The binder covered a patch of Replication factor A protein 3 from Sistotremastrum made of a short strand, the loop after it and a neighbouring loop, where aliphatic side chains lay among polar and acidic ones. The binder was a nanobody, numbered sequentially along its chain, as was the target. All structures and outcomes here reflect how a structure prediction model saw the interface, and none was measured in a lab.

Target sequence: MATTATPVFPTDTRVTGDMLADFVGERVRIVGKVSQIDTQTASLRLGDNELVDLKLSEGVVITDSIIEVVGILEARRVLRVDRLLNMGEDEGVIEISDKTTRLMHKPQFANMFGSMYGDHPARYARAVRAETDEARSQS

Starting nanobody: EVQLVESGGGLVQAGGSLRLSCAASGSISSIYAMGWYRQAPGKQRVVVASISSNGYTKYSNSVKGRFTISRDNAKNTVYLQMNSLKPEDTAVYYCWLLGSDAKKYWGQGTQVTVSS

Computed backbone of the complex, before any changes:
Amino acid sequence: MATTATPVFPTDTRVTGDMLADFVGERVRIVGKVSQIDTQTASLRLGDNELVDLKLSEGVVITDSIIEVVGILEARRVLRVDRLLNMGEDEGVIEISDKTTRLMHKPQFANMFGSMYGDHPARYARAVRAETDEARSQS
Amino acid sequence: EVQLVESGGGLVQAGGSLRLSCAASGSISSIYAMGWYRQAPGKQRVVVASISSNGYTKYSNSVKGRFTISRDNAKNTVYLQMNSLKPEDTAVYYCWLLGSDAKKYWGQGTQVTVSS
Repeated sequence: MATTATPVFPTDTRVTGDMLADFVGERVRIVGKVSQIDTQTASLRLGDNELVDLKLSEGVVITDSIIEVVGILEARRVLRVDRLLNMGEDEGVIEISDKTTRLMHKPQFANMFGSMYGDHPARYARAVRAETDEARSQS
Repeated sequence: EVQLVESGGGLVQAGGSLRLSCAASGSISSIYAMGWYRQAPGKQRVVVASISSNGYTKYSNSVKGRFTISRDNAKNTVYLQMNSLKPEDTAVYYCWLLGSDAKKYWGQGTQVTVSS
């Protein structure tokens, strides 16, 4: 008996701006503040204060200053967007999202959030370095 | 500076219709989108409808099929046709404009009251 194939949902990985270089070619999810917009492109400022160029899909309307976007990272700072969520006007959302994302990438939580967070050596190395730098700045 | 003036609000019985207008004036060099929020007493402003400069529209689920947003590019004016109005639609309706520089402008609001 042939089983009906279940649709494959594209997976994505939450990343912060400093992680983007390790995820070129991957489907990523980022949160930031819109700074320039037209109907086909936008500029998104992430928590690291750097810009990502967005290629917007048909029918998308940005309404809010803070957005979450999902898509293929075609280059370090170029994202081809396939999903967009308007997230209001509060820039504090970016900070909360970044903190949550960094937690998800820590190696001690690798078994909780899926293989994309724990399987890549560069992701693990970056998470360990970020944790060490945070501990030093607190002392 | 950009100024937005709403008109067309008022009192209407449930099942009725209203048409809101919002005219933009001032230094309007590049508009990405215009639209409407509403705010019911004691609640936060919520998105109602939006329209981009190339005509893409988006509606909240609560108004889909009942409200229609449109624009007149020559007049820098956006309209909200509100049909099949319900008491739950009672709110102050605010026009907004989002420039291509990501600056957002808001009108003073127009009251819509739907009696049962």

The patch spanned target V34 to T39 and E58 to S65, plus E89. At the start, binder Y32 and L98 lay against target I37 and I62, and binder S100 paired backbones with I37. Binder Y37 and K104 made polar contacts with target D64.

## Mutant 1: N54Q, S100V, D101V

With N54Q, S100V and D101V, the modelled interaction got much weaker. Binder N54 had rested on target T39, S100 had bonded to target I37, and D101 had grazed target S35 and Q36. The mutant could not be placed reliably, leaving the cause unclear.

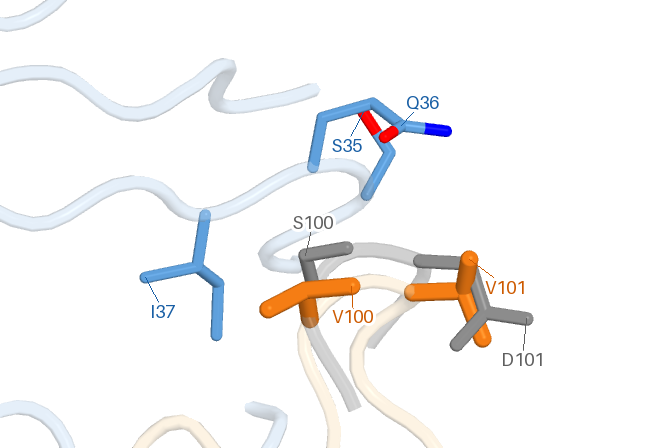
S100V and D101V near target S35, Q36 and I37, with old side chains gray, new ones orange and target residues blue. These views use one predicted model apiece and draw its polar contacts as dashes; the text counts only contacts that most of the models share.

## Mutant 2: S52T, Y56V, S100K

S52T, Y56V and S100K together were superior by the score and became the running best. Binder K100 kept the backbone bond to target I37 and added a salt bridge to target D38. T52 sat more fully against target V61, while V56 kept target G59 but left E58. The charge pairing plausibly helped, though it was not tested alone.

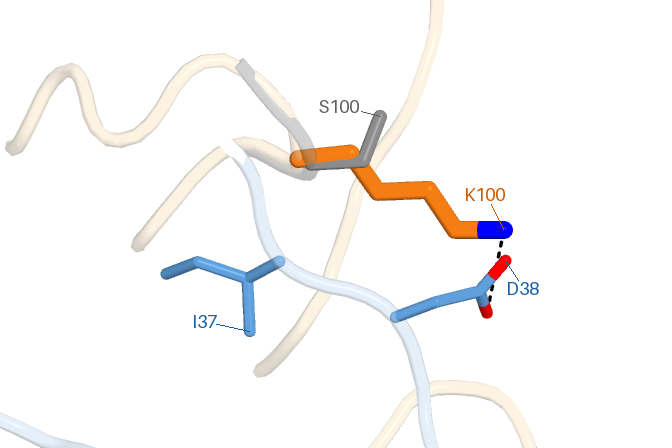
S100K beside target I37 and D38.

## Mutant 3: L98F

L98F was predicted to be advantageous and was carried forward. Like the leucine, the phenylalanine touched target I37, I62 and T63, but it also reached D64. The larger nonpolar ring probably filled the space between the strand and the loop more completely.

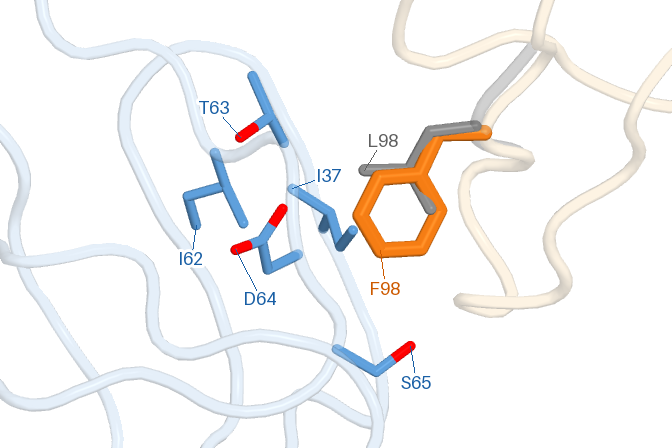
L98F among target I37, I62, T63, D64 and S65.

## Mutant 4: Y32R, T52L, F98E

Y32R, T52L and F98E were predicted to be highly damaging, and no dependable pose emerged. Binder Y32 and F98 had both covered target I37 and I62, and T52 had touched target V61. Putting charges against those isoleucines, with E98 also near acidic target D64, may have been costly.

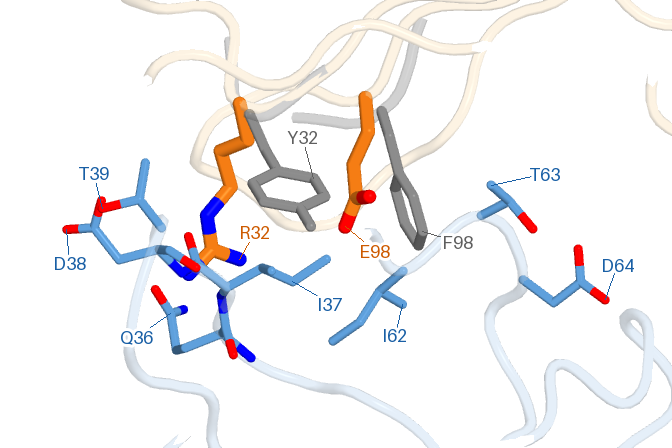
F98E and Y32R laid onto the earlier pose, near target I37, D38, I62 and D64.

## Mutant 5: Y32G, F98Y, D101A

The mutant carrying Y32G, F98Y and D101A was far inferior by the score. Its placement was uncertain. Glycine removed the ring that had bonded to the target I62 backbone, and tyrosine brought a hydroxyl toward target I37 and T63. Either could have mattered, as could shortening the peripheral binder D101.

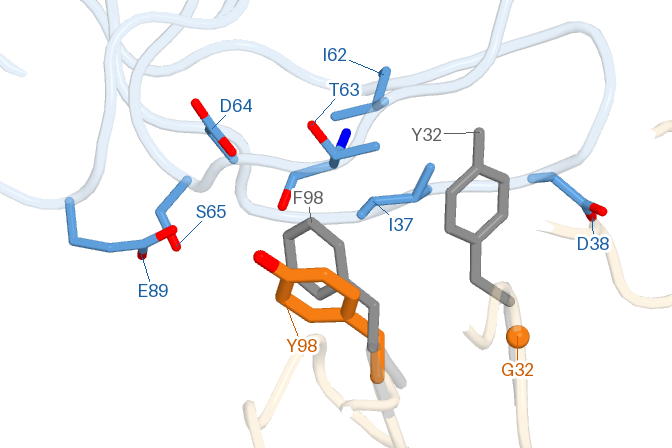
F98Y and Y32G laid onto the earlier pose, near target I37, I62 and T63.

## Mutant 6: S50A, T52Q, K58M

The modelled interaction got stronger with S50A, T52Q and K58M, making this the running best. Binder Q52 stayed on target V61 and added a hydrogen bond to the target V60 backbone. M58 extended from target V61 to T63, a surface that plausibly suited an uncharged chain. A50 remained marginal, and F98 left target I62. No single mutation could be credited.

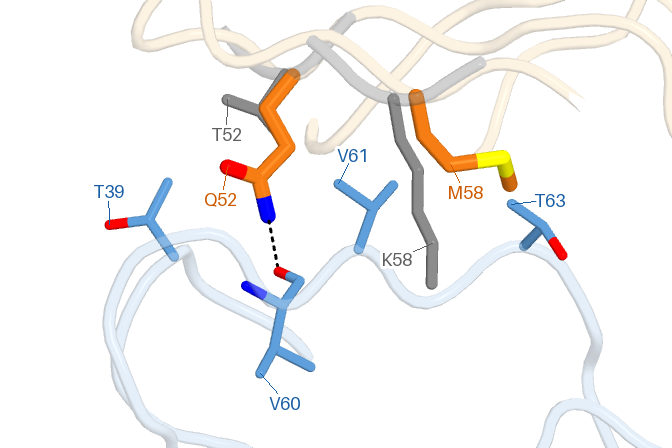
K58M and T52Q beside target T39, V60, V61 and T63.

## Mutant 7: Q52K

Q52K was predicted to be tolerated, with essentially no change, and was not kept. Lysine retained glutamine's contacts with target V60 and V61 and added hydrogen bonds to the backbones of target T39 and E58. The cost of desolvating and ordering a lysine may have offset them.

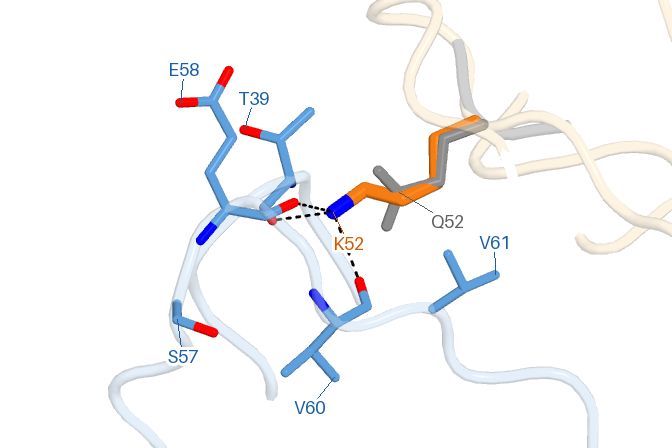
Q52K near target T39, E58, V60 and V61.

## Mutant 8: Y32G, S53N, W96F

Y32G, S53N and W96F made the modelled interaction much weaker. Binder G32 lost the tyrosine's hold on target I37, D38 and I62, N53 made no lasting contact, and Q52 came away from target V60 and V61. F96 still touched target T63, so the missing tyrosine seemed the likeliest cause.

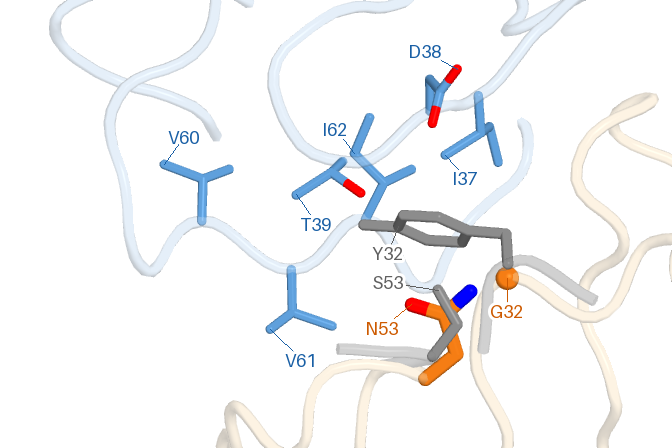
Y32G and S53N near target I37, D38, T39 and I62.

## Mutant 9: F98Q

F98Q alone was far inferior by the score. In the running best, the ring lay against target V34, I37, T63 and D64, whereas glutamine touched only I37. A flexible polar amide was apparently a poor substitute on this partly hydrophobic surface.

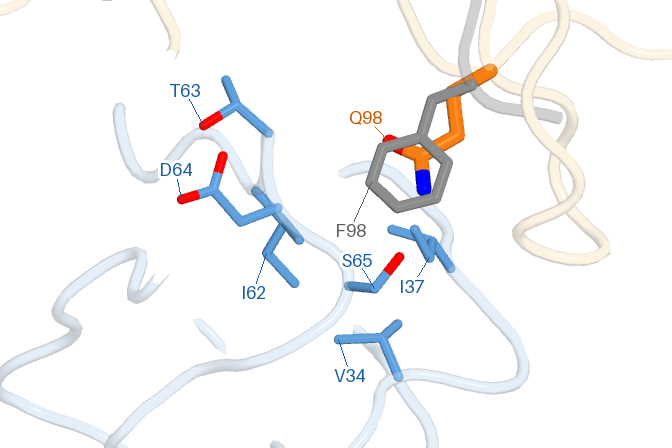
F98Q near target V34, I37, T63 and D64.

## Mutant 10: Y32T

On its own, Y32T was predicted to be severely damaging. Threonine still met target I37 but lost D38 and I62, including the backbone hydrogen bond. Despite having a hydroxyl, it was presumably too short to bridge the two target segments.

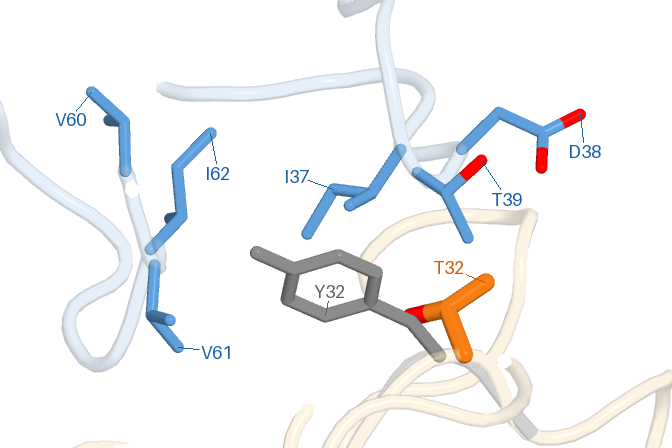
Y32T near target I37, D38 and I62.

## Mutant 11: A50W, M58W, W96T

A50W, M58W and W96T were inferior by the score. Binder W50 gained packing on target V61 and T63 and a bond to the I62 backbone. However, W58 and T96 both lost target T63, Q52 lost target V60 and V61, and V56 lost target G59. The new bulk may have displaced its neighbours.

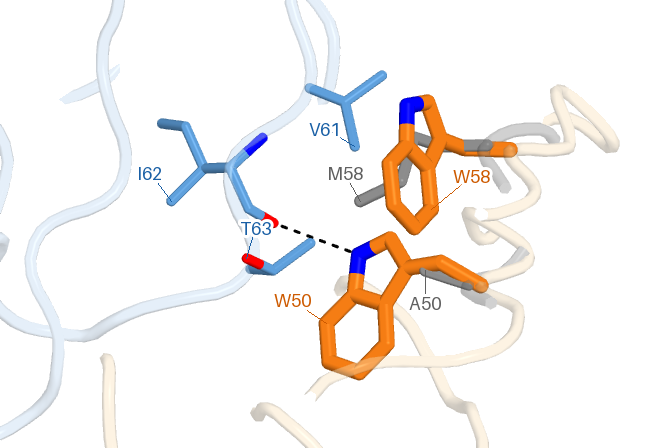
A50W and M58W beside target V61, I62 and T63.

## Mutant 12: T57N, F98W, D101F

The modelled interaction became far weaker with T57N, F98W and D101F. Binder W98 added target I62 and S65 to the phenylalanine's contacts, F101 met target Q36, and N57 remained marginal. Meanwhile, K100 stopped packing against target D38 and A102 left target I37. The larger rings may have unsettled CDR3, though the contacts did not clearly explain so large a drop.

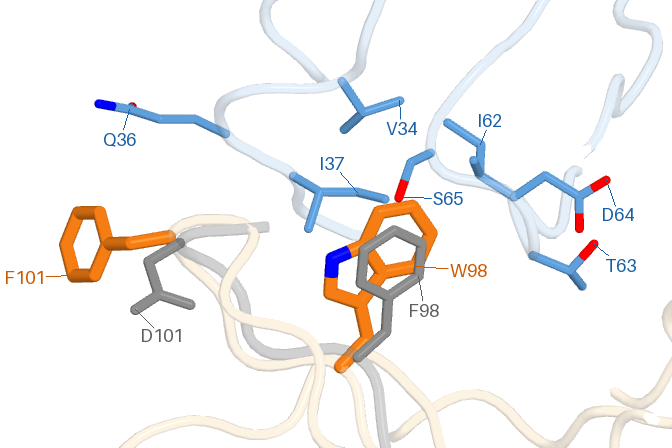
F98W and D101F near target Q36, I37, I62 and S65.

## Mutant 13: V56N, D101L, A102N

V56N, D101L and A102N were predicted to be very damaging. Binder A102 had fitted against target V34, S35 and I37, but asparagine kept only S35. N56 loosened its contact with target G59, and L101 only brushed target S35. Replacing small nonpolar groups with amides probably cost close packing.

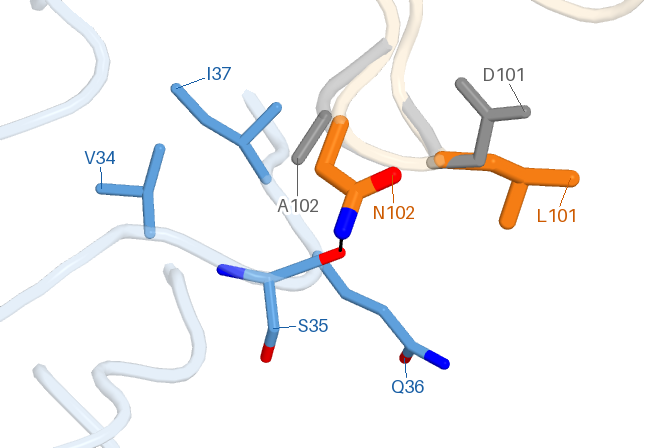
A102N and D101L along target V34, S35, Q36 and I37.

## Mutant 14: Y32F, G99F, A102Y

Combining Y32F, G99F and A102Y gave a design far inferior by the score. No reliable pose was found. Binder F32 lacked the hydroxyl that had probably bonded to target I62, while rings replaced tiny residues beside target I37. A lost bond and crowding were both plausible causes.

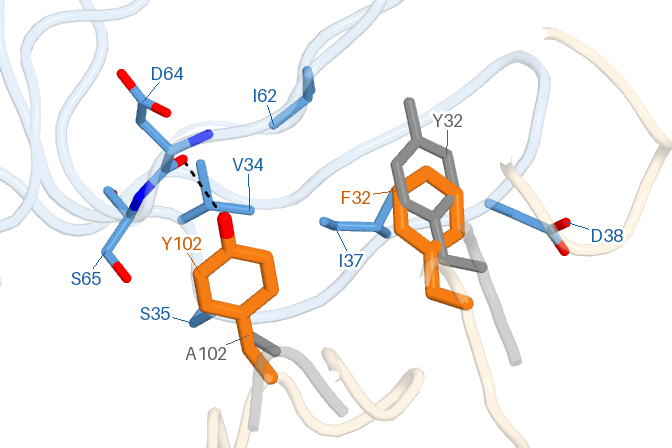
Y32F and A102Y near target V34, S35, I37 and I62.

## Mutant 15: Q52T, F98L, K100G

Under Q52T, F98L and K100G, the modelled interaction got weaker. Binder T52 lost the bond to target V60, and L98 touched only target I37 and I62. G100 kept the backbone pairing with target I37 but gave up the salt bridge to D38. Reversing L98F likely explained part of the decline.

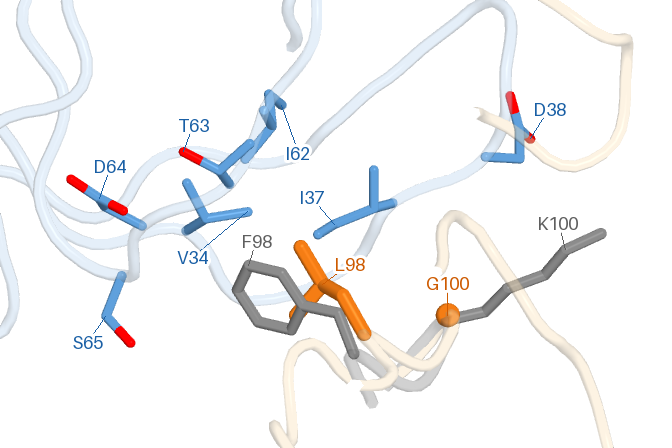
F98L and K100G near target I37, D38, I62 and T63.

## Mutant 16: Y32W, F98A, K100R

Y32W, F98A and K100R were predicted to be heavily damaging. Binder W32 covered target I37 and I62 without the hydrogen bond, and A98 had no stable contact. R100 preserved the salt bridge to target D38, so the aromatic positions were the more likely source of the loss.

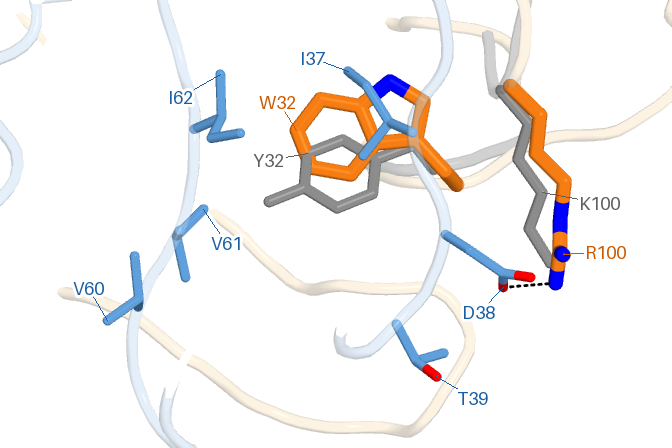
Y32W and K100R near target I37, D38 and I62.

## Mutant 17: Y32T, W96F, K104Y

Y32T, W96F and K104Y proved far inferior by the score, and the pose was uncertain. Binder W96 had rested on target T63, and K104 had bonded to the T63 backbone and paired with target E89, a salt bridge tyrosine could not make. Y32T had already been highly damaging in the model, so the other mutations could not be judged.

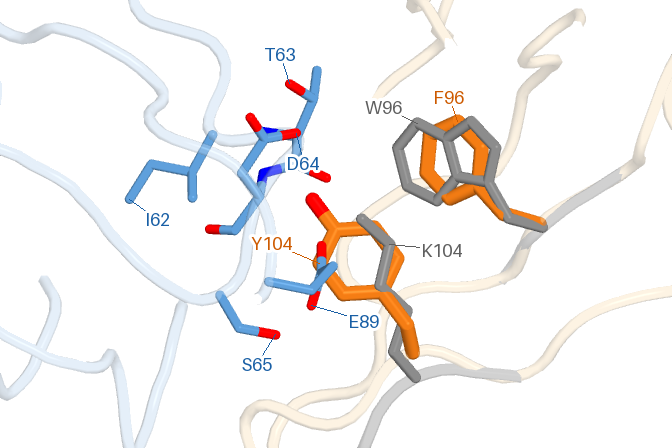
K104Y and W96F laid onto the earlier pose, near target T63, D64 and E89.

## The final design

Mutant 6 was the overall best, far superior to the start by the score and with a confidently predicted interface. It carried S50A, S52Q, Y56V, K58M, L98F and S100K.

Final nanobody: EVQLVESGGGLVQAGGSLRLSCAASGSISSIYAMGWYRQAPGKQRVVVAAIQSNGVTMYSNSVKGRFTISRDNAKNTVYLQMNSLKPEDTAVYYCWLFGKDAKKYWGQGTQVTVSS

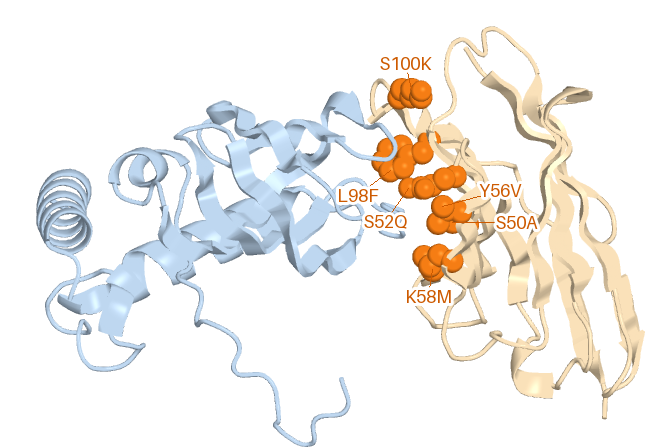
The final complex, with the target pale blue, the binder pale orange and side chains that differ from the start as orange spheres.

## What the target wanted

The predictions favored two binder aromatics around target I37: Y32, reaching the target I62 backbone, and F98, spanning target V34 to D64. These had the clearest support, from single mutations.

At binder position 52, glutamine or lysine served about equally, each bonding to the target backbone. With less direct evidence, the predictions favored small A102 against the target strand, nonpolar V56 and M58 along target G59 to T63, and K100 and K104 opposite target D38 and E89. Binder Y37, V47 and W96 completed the contact around target T63 and D64.

They disfavored shortening Y32 and making position 98 smaller or polar. Mutants that added large rings at binder positions 50, 58, 98, 99, 101 or 102 beyond those of the final design also fared worse, although always in combination with other mutations.